The binder covers a patch of helices and loops on D,D-heptose 1,7-bisphosphate phosphatase from Verrucomicrobiota, where leucines lie among polar and charged side chains near the start of the target's chain.

Target sequence: MVRTRSLPLMSRPAVIFDRDGVVNLSPGPGYVLCWEDFHFSPGIIEALALCRNRGYVTILATSQQGVGRRLMSMADLERIHERMQAVLSGHGAAFDGIYACTCLKTDPGCTCRKPSPEMVLRAALEHDLDLSRSLLVGDADRDIEMGMNAGVPVTIRIESENPHEVAATHTLPDTTGLAGLLATLLV

The starting design is a 63-residue minibinder: MKIYLQMAVEEEGREPTSFKAEIEVPPEEAEETAEILAEIAKELGARTAVIFTREGRLLARLR

Predicted starting complex, target first:
């Protein structure tokens, strides 16, 4: 019988990021529909580079109802993410995986919309992640719940206009302190 | 069909140990099997446990 307790060589921890309000400035009530609408949050590039430097897999998990509402195509969303990754790559900060749920809020057939952990659990298989040593960063209760539903033990809430109903492990007033916090949490 | 387990188990004041498992089950038994695995994880004192499909559908988790 092979012992199930193993050295960490087989799986890597991840940091899972929400996009709007975390990676990019929140569009408020609107949507980021093109690259020109996309503005990186302060300090986020440094935070992503730090995660990668510490050996963490970086995963983007985002809800993009603008596609479900046909305000943009899936190809438009992919172009936004290609431009995002190009900039991040120049800083050693590119995501290892990008997951988007494009359902309408009201779609009863949607299985991926937060707080469903579907995007995170798919990433775990595709990237061989150790979720029990992973972290999640989000700006809404549904992000924190998604992490909890996936078994992610460390959740970081970036404060926003929304009510704070779900307790995260850590809370920051904005993204400027995120790299500093991650420097204390990542091993 | 395949279902997947990830869990972390506490070991007497030591760093938790992570486990992964892949289990082949009949599709009609997947949800029941997942709930049994979550109960076993609870009995083992697991800190976390999630059981899910290849598509990422959560079947059960430690509550």
């Amino acid at each position: 019988m092979v012992r199930t307790r193993s050295l960490p060589l087989m799986s890597r921890p991840a940091v899972i990021f929400d996009r709007d309000g975390v990676v990019n400035l929140s569009p408020g009530p609107g949507y980021v529909l093109c690259w020109e609408d996309f503005h990186f949050s302060p300090g986020i590039i440094e935070a992503l580079a730090l995660c990668r430097n510490r050996g963490y897999v970086t995963i983007l998990a985002t809800s993009q109802q603008g596609v479900g509402r046909r305000l943009m195509s899936m190809a438009d969303l992919e172009r936004i993410h290609e431009r995002m990754q190009a900039v991040l790559s120049g800083h050693g900060a590119a995501f290892d995986g990008i997951y988007a749920c494009t359902c309408l809020k009201t779609d009863p057939g949607c299985t991926c919309r937060k707080p469903s952990p579907e995007m995170v659990l798919r990433a775990a298989l595709e990237h061989d992640l150790d979720l029990s040593r992973s972290l999640l960063v989000g700006d809404a209760d549904r992000d924190i719940e998604m992490g909890m539903n996936a078994g992610v033990p460390v959740t970081i809430r970036i404060e926003s206009e929304n009510p704070h109903e779900v307790a995260a492990t850590h809370t920051l007033p904005d993204t400027t302190g995120l790299a500093g916090l991650l420097a204390t949490l990542l091993v | 069909m395949k279902i997947y387990l990830q869990m972390a188990v506490e070991e007497e004041g030591r760093e938790p140990t992570s486990f992964k498992a892949e289990i082949e089950v009949p599709p009609e038994e997947a949800e029941e099997t997942a709930e049994i695995l979550a109960e076993i994880a609870k009995e083992l004192g697991a800190r976390t446990a999630v059981i899910f499909t290849r598509e990422g559908r959560l079947l059960a988790r430690l509550r």

All structures here are modelled, and all effects on binding are predicted from those models, not measured. Each step edits the best design so far, called the reference, and is compared with it.

## Step 1: E55→W

The binder's loop residue E55 only grazes target E118 and R122. With E55→W, would the binder hold on more firmly?

No, far less firmly, the prediction says. The variant has no reliable bound arrangement, and the reference stays. Lost charge or added bulk may matter, but such faint contacts hardly explain the drop.

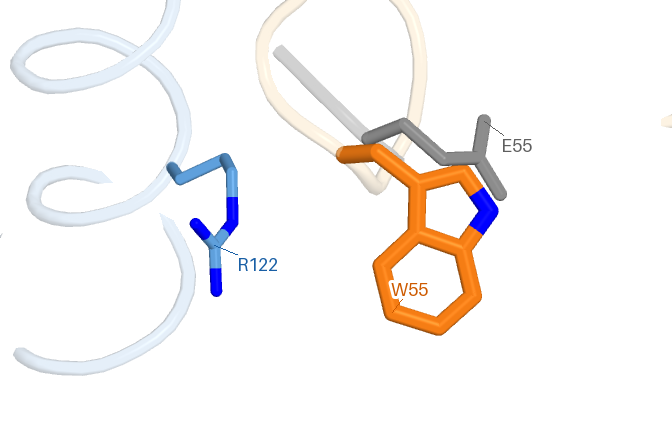
E55→W beside target R122, with the old side chain gray, the new one orange and the target blue. Here and below, any dashes link polar atoms that lie close in one sampled model; some don't hold up in repeat predictions, and the text doesn't count them.

## Step 2: Q6→A + K20→Y

On the binder's first strand, Q6 hydrogen-bonds to the backbone of target L129 and L131 and rests against L131. On its second, K20 forms a salt bridge with target D128 and hydrogen-bonds to S11 and the L129 backbone. Is Q6→A + K20→Y welcome or worrying?

Worrying: binding is predicted to worsen greatly, and neither edit is kept. No dependable complex emerges. Both side chains lose their original bonding groups, so the blame cannot be divided.

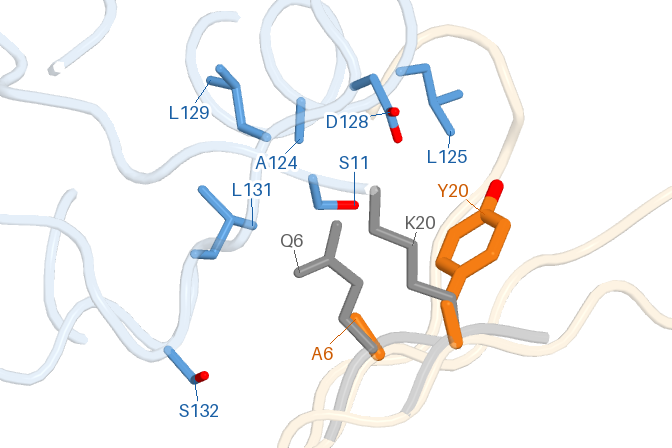
Q6→A + K20→Y with target residues including S11, D128, L129 and L131.

## Step 3: Q6→L

Here only Q6 changes, the binder's link to the backbone of target L129 and L131. Does Q6→L improve recognition of the target?

No, predicted recognition is far worse, and Q6 stays. The binder cannot be placed with confidence. Leucine is about glutamine's size but lacks its amide, which suggests that the hydrogen bonds are what count.

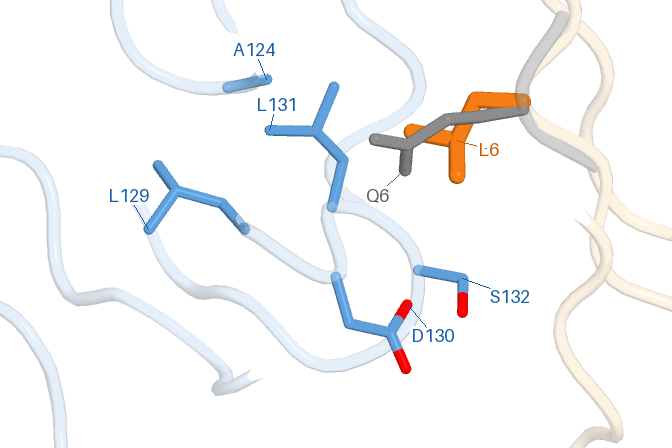
Q6→L near target A124, L129, D130, L131 and S132.

## Step 4: E11→A + L58→M

In the binder's loops, E11 has no lasting target contact, while L58 lies against target P117 and L121. Any binding benefit from E11→A + L58→M?

None. The pair is a predicted liability and is dropped. M58 keeps target P117 but loses L121, and binder V50 shifts from target A150 to L121. Branched leucine may fit this patch better, though an effect of E11→A cannot be excluded.

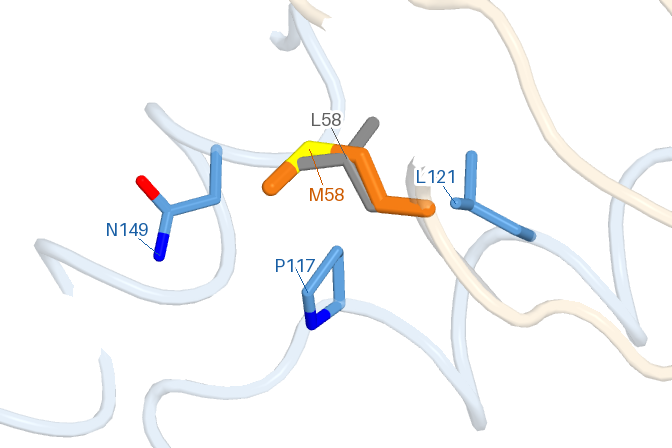
L58→M with target P117, L121 and N149.

## Step 5: Y4→F

Y4, on the binder's first strand, leans on target L125. Does Y4→F leave binding better or worse than the reference's?

Neither; modelled binding looks about equal, and Y4 remains. F4 meets target L125 too, so the ring probably supplies the contact and the hydroxyl adds little.

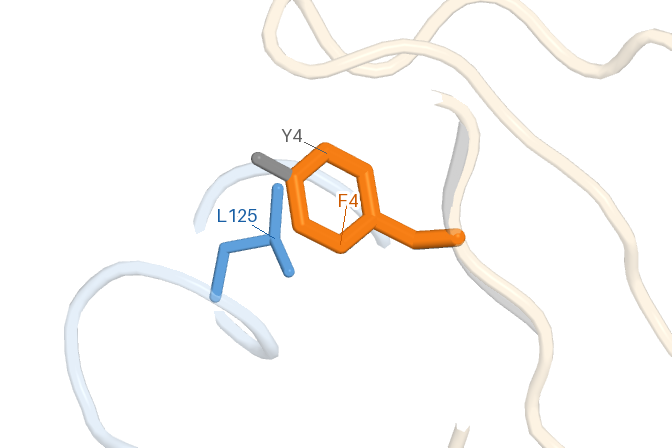
Y4→F beside target L125.

## Step 6: K20→I + R54→G

Binder K20 bonds to target S11, D128 and L129, while R54, in a binder loop, brushes target R122 and L125. Could K20→I + R54→G cost the binder some grip?

No, the predicted grip tightens, and both edits enter the reference. I20 rests against target D130, and G54 just reaches L125. Exposed salt bridges often earn little because water competes for them; isoleucine also suits a strand, and glycine may ease the loop's turn. Either edit could account for the gain.

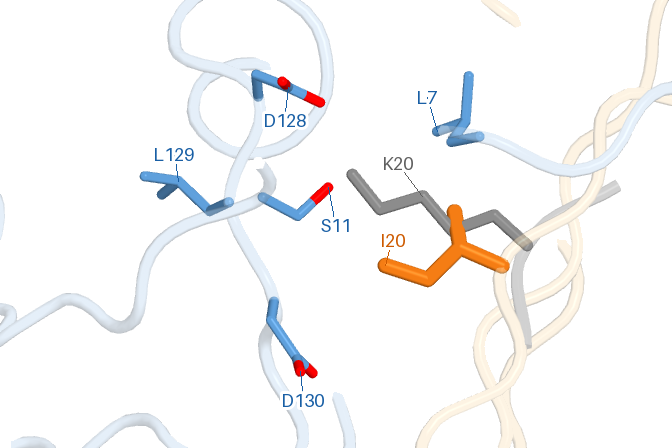
K20→I among target L7, S11, D128, L129 and D130.

## Step 7: E55→G

Binder E55 still skims target E118 and R122. With E55→G, would the binder hold the target more firmly?

No, its computed hold is far weaker, and the edit is discarded. No convincing placement appears. Since both tryptophan and glycine fare badly, bulk alone is an unlikely cause; glutamate may offer attraction to target R122 or support the loop's shape.

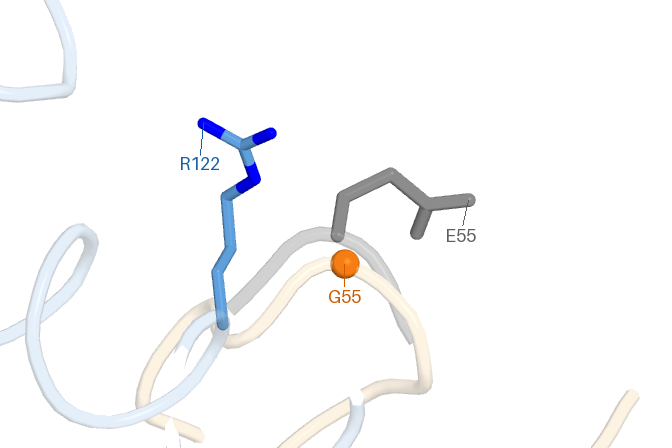
E55→G beside target R122.

## Step 8: I23→L + E55→D

I23, on the binder's second strand, sits against target V2, and binder E55 lies at the edge of target E118 and R122. Should I23→L + E55→D reassure or concern us?

It should concern us: expected binding falls sharply, so the reference stands. How this variant would sit is unclear. Aspartate keeps the charge with less reach, hinting that length matters, but I23→L could also be responsible.

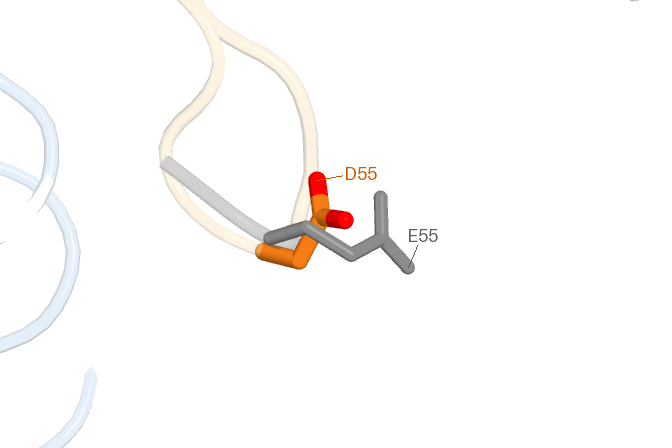
E55→D, with no target residue near enough to draw.

## Step 9: E24→I

E24, on the binder's second strand, makes only glancing contact with target M1, V2 and R3. Does E24→I confer better recognition?

No, modelled recognition worsens greatly, and E24 is retained. The variant finds no trustworthy position on the target. Attraction to target R3 may be lost, although the contacts leave so large an effect unexplained.

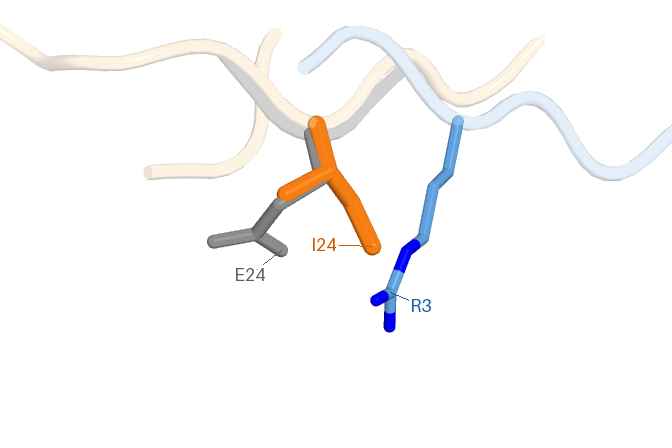
E24→I beside target R3.

## Step 10: F52→Y

F52, on the binder's third strand, presses against target L121 and L125. Is there any binding benefit in F52→Y?

None; it is predicted to be a major liability, and F52 stays. There is no reliable complex to inspect, but the added hydroxyl plausibly crowds the leucines or becomes buried without a hydrogen-bond partner.

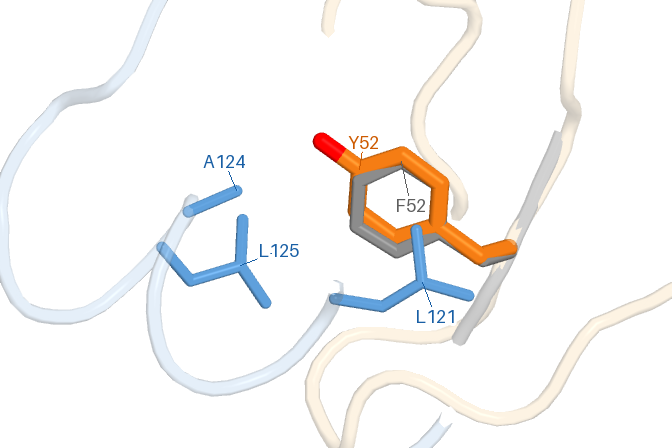
F52→Y with target L121, A124 and L125.

## Step 11: I20→F + E24→F

Binder I20 contacts target D130, and binder E24 grazes the target's first three residues. Does I20→F + E24→F leave binding better or worse?

Far worse, by prediction, and both edits are dropped. The bound arrangement is uncertain. Replacing E24 is already costly in step 9, so its loss may suffice here; the ring at position 20 cannot be judged separately.

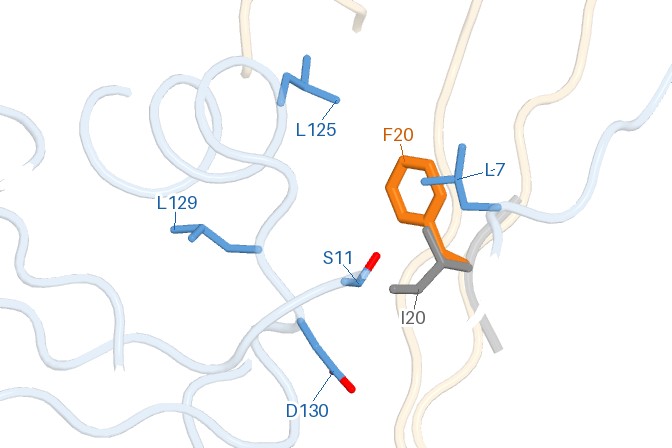
I20→F among target L7, S11, L125, L129 and D130.

## Step 12: R61→N

R61, on the binder's fourth strand, lies against target N149 and hydrogen-bonds to it. Could R61→N cost some grip?

No, the computed grip tightens, and N61 joins the reference. It hydrogen-bonds to the backbone of target N149, while binder R63 now settles against M148 and N149 and hydrogen-bonds to the latter. The shorter side chain seems to make room for its neighbour.

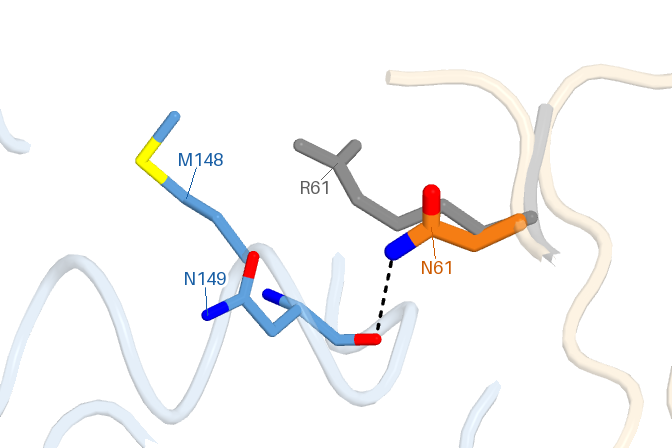
R61→N with target M148 and N149.

## Step 13: G54→M

The binder's loop residue G54 scarcely reaches target L125. Would the binder hold on more firmly with G54→M?

No, less firmly in the model, so G54 stays. M54 likewise only brushes L125. Neither arginine nor methionine finds a substantial contact here, so glycine's backbone freedom may be worth more than a long side chain.

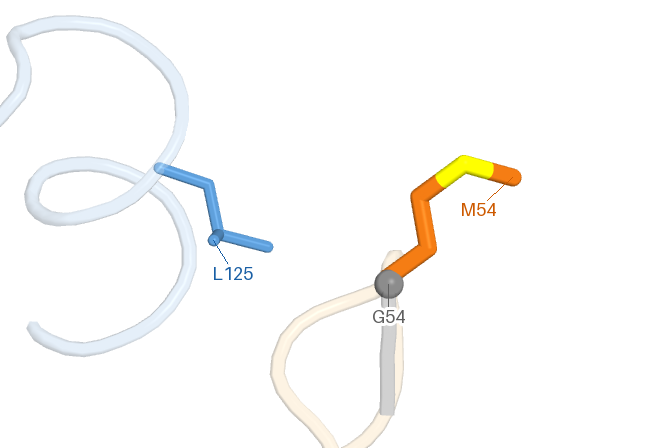
G54→M beside target L125.

## Step 14: Y4→R + G56→E

Binder Y4 rests on target L125, and G56, in a binder loop, lightly meets target E118, L121 and R122. Is Y4→R + G56→E cause for hope or for worry?

For worry: predicted binding is far poorer, and the pair is set aside. No clear binding position emerges. Arginine brings charge to a leucine contact, while glutamate may strain the loop or repel target E118; the two effects are not separated.

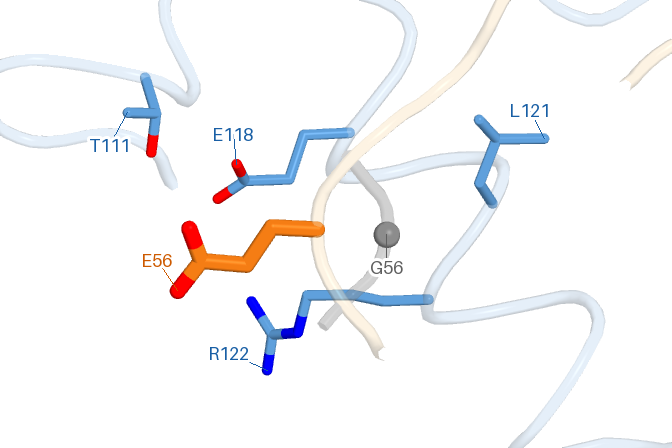
G56→E near target T111, E118, L121 and R122.

## Step 15: I23→D + R63→T

Binder I23 now only skims target V2 and R3. The binder's terminal R63 contacts target M148 and N149, hydrogen-bonding to N149. Does I23→D + R63→T improve recognition?

No, computed recognition declines steeply, and the reference is unchanged. The variant cannot be reliably positioned. Threonine probably lacks arginine's reach, and aspartate is a poor strand former, so either could be at fault.

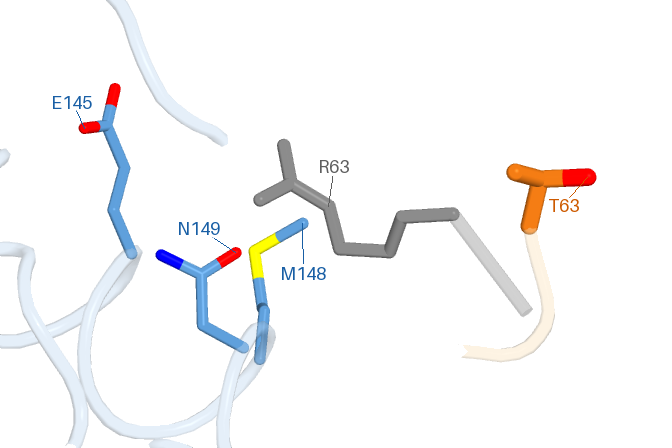
R63→T with target E145, M148 and N149.

## Which design comes out ahead?

The best is that of step 12, carrying K20→I + R54→G + R61→N. It is predicted to bind far better than the start, with a confidently modelled interface.

Its sequence: MKIYLQMAVEEEGREPTSFIAEIEVPPEEAEETAEILAEIAKELGARTAVIFTGEGRLLANLR

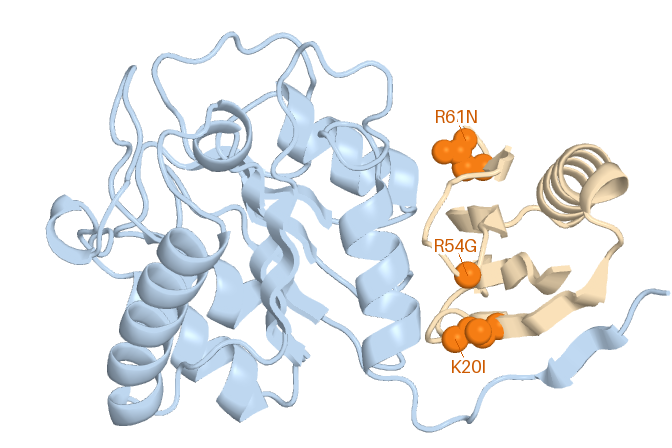
The final complex, with the target pale blue, the binder pale orange and side chains that differ from the start as orange spheres.

## What does this target want from a binder?

The predictions favor nonpolar cover for target P117, L121, L125 and A150, supplied by binder Y4, V50, F52 and L58. Position 4 accepts tyrosine or phenylalanine, whereas 52 strongly prefers phenylalanine.

Around that patch they favor hydrogen bonds: binder Q6 to the backbone of target L129 and L131, and a short N61 to the backbone of target N149, with binder R63 alongside. Binder S18, never varied, bonds to target D130 and S132. Isoleucine at binder position 20, which meets target L7 in the final model, is favored together with glycine at 54.

The predictions argue against removing the binder's amide at 6, adding a hydroxyl at 52 or putting methionine at 54. They also favor keeping binder E24 and E55: both make little contact, yet every variant replacing either is predicted to bind far worse.